How does a small protein hold on to a surface where greasy side chains lie among charges and amides? Covering the hydrocarbon releases water, which is favorable, but any polar group buried along with it needs a new partner. That is the problem posed by this site on a putative quinol monooxygenase from Hyphomicrobiales. The structures here are modeled, so every binding effect is a prediction, not a measurement.

The target is: VTQIHSASRRDHYRPVSGGAKMSSPTQPETYVITFHVFPDQVSRFRALLDPVLDAMRHEQTFVRSTLHVDPERRNVFQLHETWTDRENVLNVQLNRPYRAAWHENLDALLVEPRHVAIWTVARSD

The starting binder, a 92-residue minibinder, is: MEEEEDEFDPEFYLRKLLRRLFKRRRIREFLRRLSKRDPSLGDEAFPLDEAILREDFTDKEIRQKLVRFAKKYFKSGEDREEVQRFLIQLFF

The binder's first helix lies against the target's E104 to L110, and its third helix meets the target's L94 and N95. Its fourth helix and terminal F92 reach across the target's R86 and L90 toward strand residues such as Y31 and I118. Each mutant carries one or more swaps in the binder and is compared with the current lead, initially this starting design.

What happens with L87F+F91N+F92L, at the binder's C-terminal end? Predicted binding is much weaker. The binder's L87 only grazes the target's L90, and F87 finds no steady partner. N91 keeps a hydrogen bond to the target's H103 and adds one to R114. The conspicuous loss is at position 92: phenylalanine packs against the target's Y31, E81, W83, V89, L94 and R99, whereas leucine in this mutant just brushes L94. Lost packing plausibly outweighs the new polar contacts, but we cannot blame any one swap.

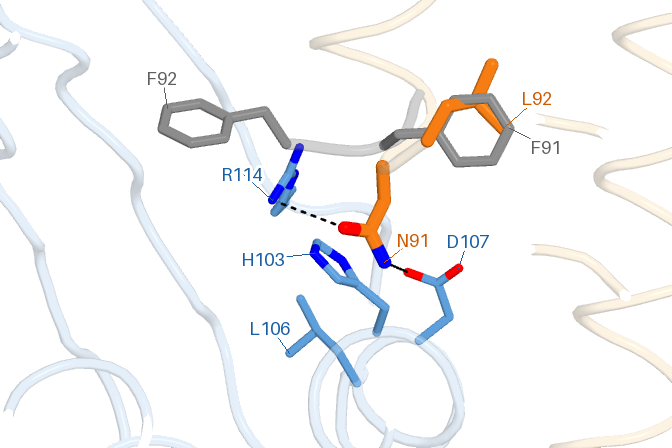
F92L and F91N near the target's H103, D107 and R114, with the old binder laid onto the new pose, old side chains in gray, new ones in orange and target residues in blue. Dashes in these pictures mark polar contacts in a single prediction; the description keeps to bonds found in a majority of the models.

How about R63H+Q84Y+F92S? This mutant is expected to reduce affinity. In the third helix, H63 keeps arginine's contacts with the target's L94 and N95, though its hydrogen bond to the backbone moves from L94 to L90. In the fourth, Y84 adds a hydrogen bond to the target's Y31 and packing on I118. S92, however, gives up all of phenylalanine's packing, leaving a backbone hydrogen bond to the target's R114. A small polar residue probably covers this greasy patch poorly, although the swaps are not separated.

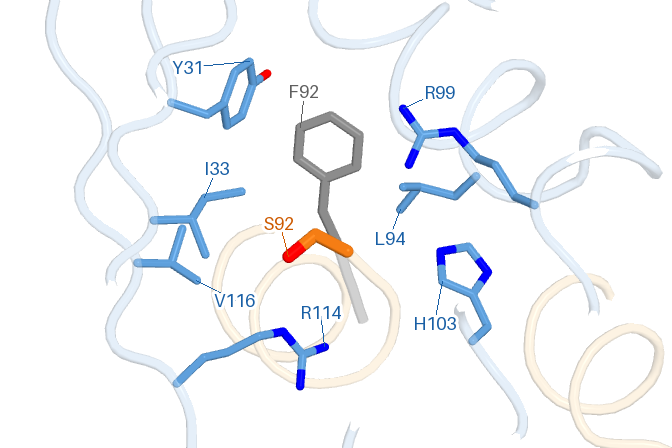
F92S among the target's Y31, I33, L94, R99 and R114.

What do you expect from E81D+L87E+I88L, all in the fourth helix? It is expected to reduce affinity sharply. Locally, little looks amiss: D81 retains the salt bridge to the target's R86, E87 packs on its L90, and L88 meets the same Y31, R86, L90 and I118 as isoleucine does. But the whole binder shifts, and its F12 loses packing on the target's R44, N105 and A108. Even modest changes in shape may carry a cost at a distant part of the interface.

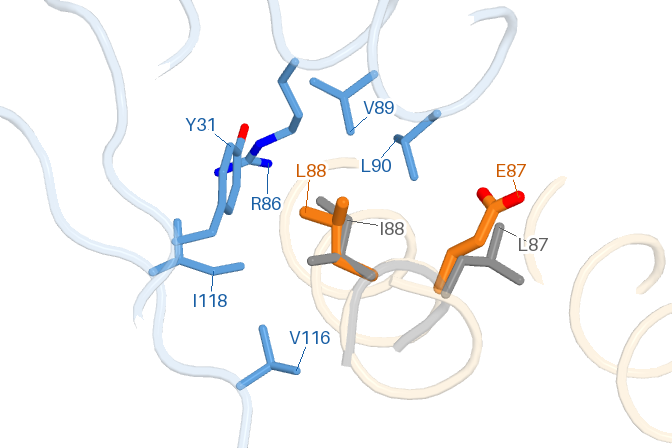
I88L and L87E beside the target's Y31, R86, L90 and I118.

Does Q89S, in the same helix, make a difference? Predicted binding is essentially unchanged. The binder's glutamine packs on the target's V116 and makes a backbone hydrogen bond to R114, while serine only skims both. Those contacts seem dispensable here, and the current lead stays.

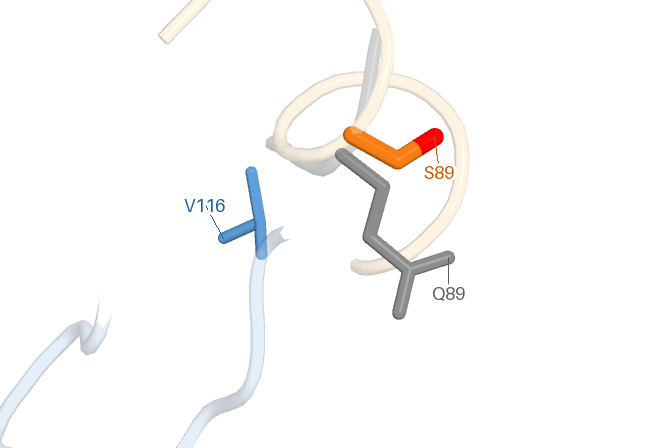
Q89S next to the target's V116.

And F92L by itself? This swap is expected to enhance affinity. Leucine keeps the packing on the target's Y31, V89 and L94, lets go of E81, W83 and R99, and reaches I33. The binder's Q89 also gains a hydrogen bond to the backbone of the target's V116. A branched aliphatic side chain may fit these hydrophobic residues better than a flat ring. The same leucine hardly engages them alongside L87F+F91N, so its value appears to depend on its neighbors. This mutant becomes the current lead.

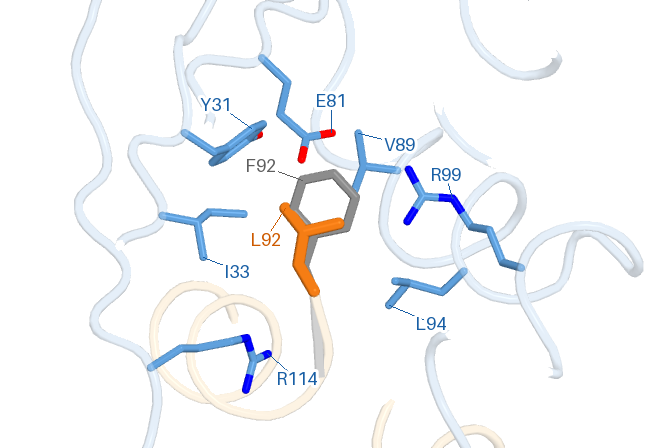
F92L with the target's Y31, I33, E81, V89, L94 and R99.

What of R15E+V67G+I88T, spread over three helices? Predicted binding is far weaker, and the model cannot place the binder with confidence. In the current lead, R15 packs on the target's F38 and A108 and hydrogen-bonds to the A108 backbone, V67 lightly touches L90 and N91, and I88 packs among Y31, R86, L90 and I118. Glutamate cannot donate that hydrogen bond, glycine tends to loosen a helix, and threonine offers less hydrocarbon. Any of these could contribute.

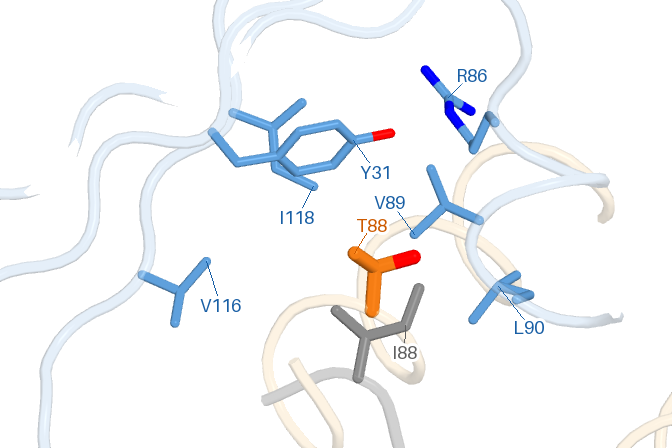
I88T with the target's Y31, R86, L90 and I118.

Where does F12Y+K71R+E81P take us? Affinity is expected to fall steeply, again without a reliable pose. The current lead's F12 packs on the target's R44, N105, A108 and L109, its K71 grazes N91, and its E81 pairs with R86. Proline removes that charge and may distort the fourth helix, while tyrosine brings a hydroxyl that needs a partner. These are suspects only.

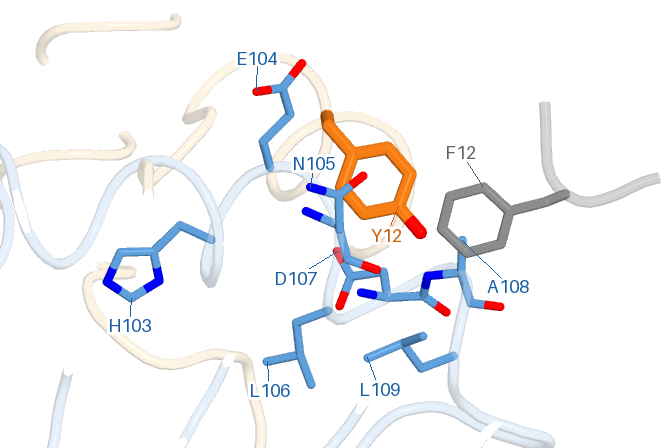
F12Y near the target's N105, A108 and L109, with the mutant laid onto the earlier pose.

What about the single swap R26E, in the first helix? It is expected to reduce affinity greatly, and no dependable pose emerges. The binder's R26 has no steady contact with the target, so contacts do not explain this. Reversing a charge might disturb the binder's fold or its longer-range electrostatics.

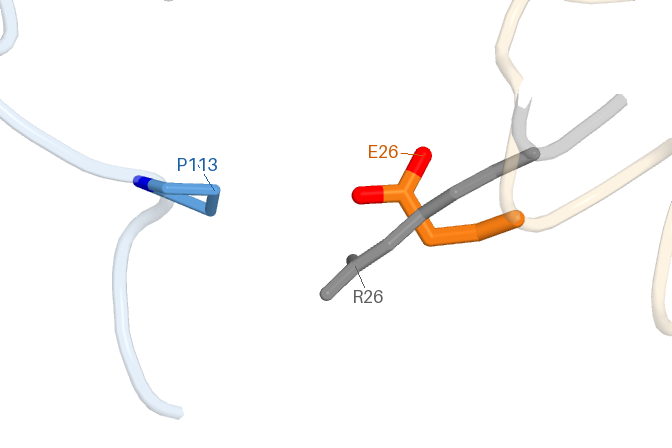
R26E near the target's P113.

How does E3L+L21K+K71N fare? Predicted binding is stronger. Binder positions 3, in the N-terminal tail, and 21, in the first helix, have no steady target contact before or after. In the third helix, N71 turns lysine's glancing touch on the target's N91 into a hydrogen bond. Amides pair well because each can both donate and accept, which makes this a reasonable explanation, though K71N is never tested alone. All three swaps join F92L in the current lead.

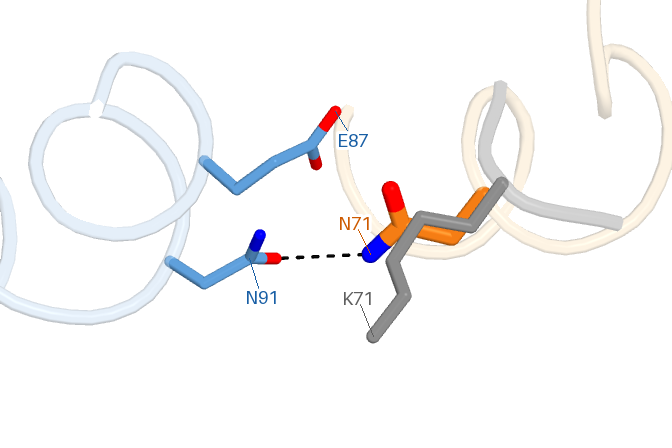
K71N beside the target's E87 and N91.

Now what does G77E do, in the loop before the fourth helix? This mutant is expected to reduce affinity. Neither residue makes steady contact with the target. Elsewhere, the binder's Q89 loses its hydrogen bond to the target's V116, while L92 gains a backbone hydrogen bond to R114. That trade explains little; perhaps the loop needs a backbone shape that glycine adopts more easily.

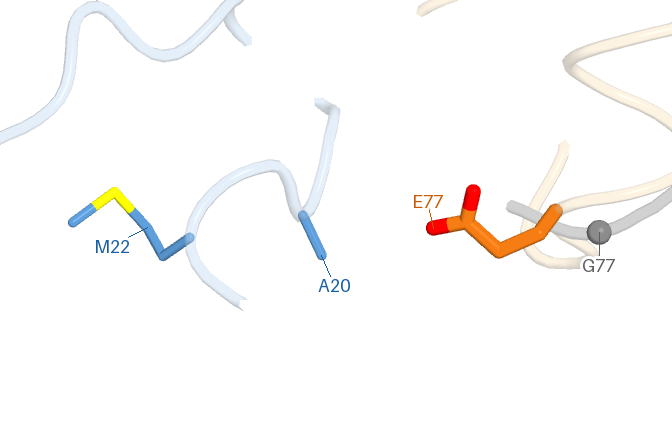
G77E near the target's A20 and M22.

Would E7L, in the N-terminal tail, matter? Predicted binding stays about level. Neither glutamate nor leucine engages the target steadily, and added hydrocarbon presumably earns nothing without a surface to cover.

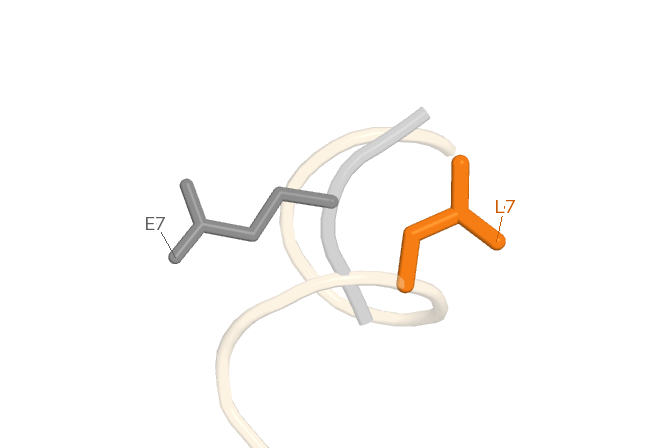
E7L, with the old binder laid onto the new pose and no target residue close enough to draw.

And D6E+D59T+K60D, in the tail and third helix? Expected affinity hardly moves. None of these positions holds a steady target contact in either form. The binder's L92 trades packing on the target's V89 for a backbone hydrogen bond to R114, and its K23 comes near that same positive R114, with no evident net effect.

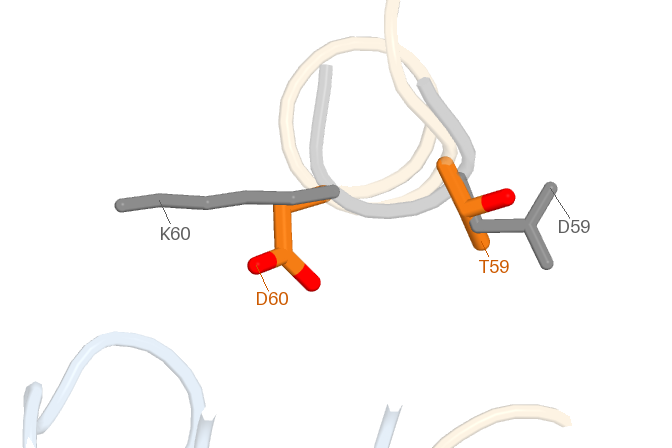
K60D and D59T, with no target residue close enough to draw.

What follows from E78W, early in the fourth helix? Predicted binding is much weaker. The binder's glutamate has no steady partner, whereas tryptophan packs on the target's I4, with the binder in a different pose. A large exposed ring may favor another arrangement, so a new contact need not mean a gain.

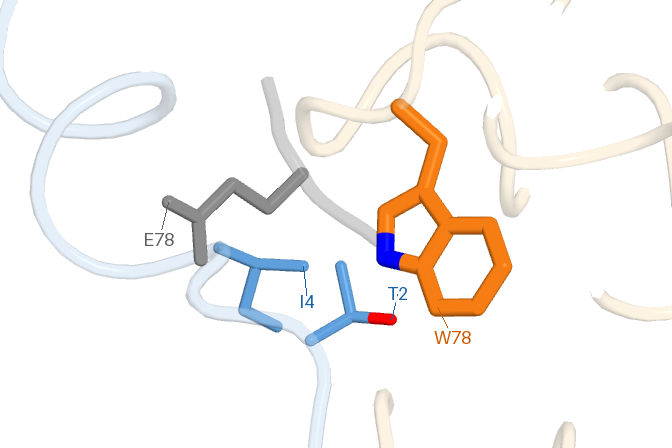
E78W by the target's T2 and I4, with the old binder laid onto the new pose.

What does K60D do on its own? It leaves expected affinity much the same. Lysine has no steady contact, aspartate merely brushes the target's H103, and the binder's L92 again gains a backbone hydrogen bond to R114. This position seems to accept either charge.

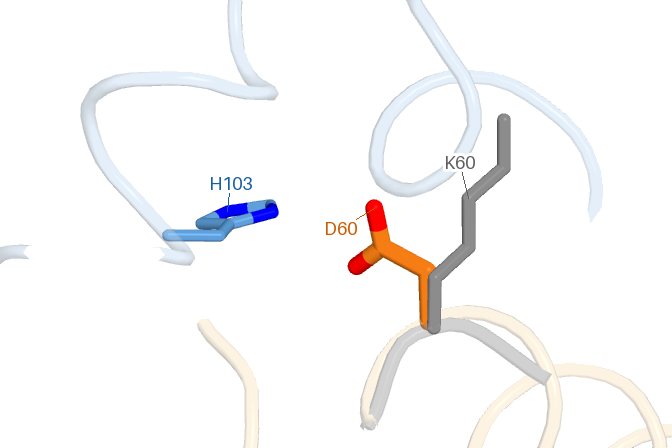
K60D near the target's H103.

How about M1R, at the very start of the chain? No appreciable change in binding is predicted. Methionine grazes the target's R44 and L48, and arginine settles on nothing. The binder's Q89 loses its hydrogen bond to the target's V116 here too, which suggests that this loss alone does not account for the G77E result.

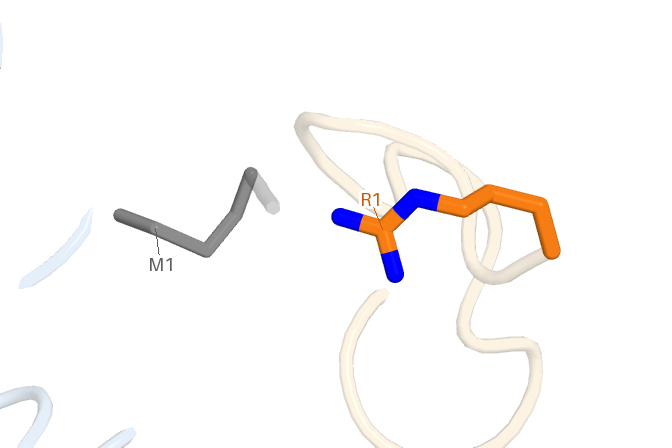
M1R, with the old binder laid onto the new pose and no target residue close enough to draw.

And Q64V, in the third helix? Predicted binding holds roughly steady. The binder's glutamine hydrogen-bonds to the target's N95, which valine only just touches. That bond appears to add little, perhaps because the binder's R63 also supplies N95 with a partner. The current lead stands.

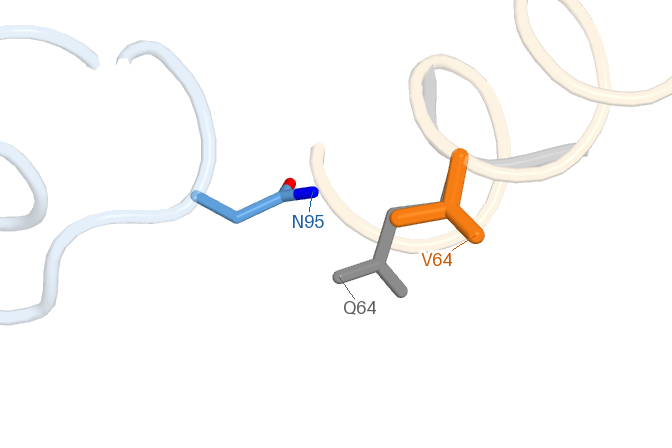
Q64V beside the target's N95, with the old binder laid onto the new pose.

The best design overall carries E3L+L21K+K71N+F92L. It has a confidently modeled interface and is predicted to bind more strongly than the start.

Its sequence is: MELEEDEFDPEFYLRKLLRRKFKRRRIREFLRRLSKRDPSLGDEAFPLDEAILREDFTDKEIRQKLVRFANKYFKSGEDREEVQRFLIQLFL

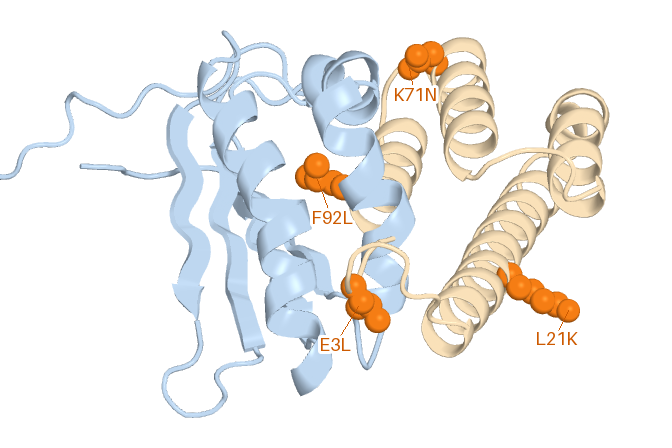
The whole final complex, with the target in pale blue, the binder in pale orange and the side chains that differ from the start as orange spheres.

So what does this target want? The predictions favor hydrophobic packing from the binder's C-terminal end, with leucine at 92 against the target's Y31, I33, V89 and L94, and isoleucine retained at 88 against Y31, L90 and I118. Around these, the modeled interface uses the binder's R80 and E81 to pair with the target's E87 and R86, R63 to meet L94 and N95, and an amide at 71 to meet N91. The first helix supplies an aromatic F12 over the target's A108 and L109, R15 and R19 for backbone hydrogen bonds, and K16 and K23 opposite the acidic E104 and D107. Most of these roles are read from the structures, without a single swap to test them.

The predictions leave some freedom at binder positions 1, 7, 60, 64 and 89. They argue against R26E, G77E and E78W, even though the original residues make no steady target contact. More tentatively, since these changes come in combinations, they discourage small polar residues at 88 or 92, an acid at 15, and glycine or proline within the contacting helices.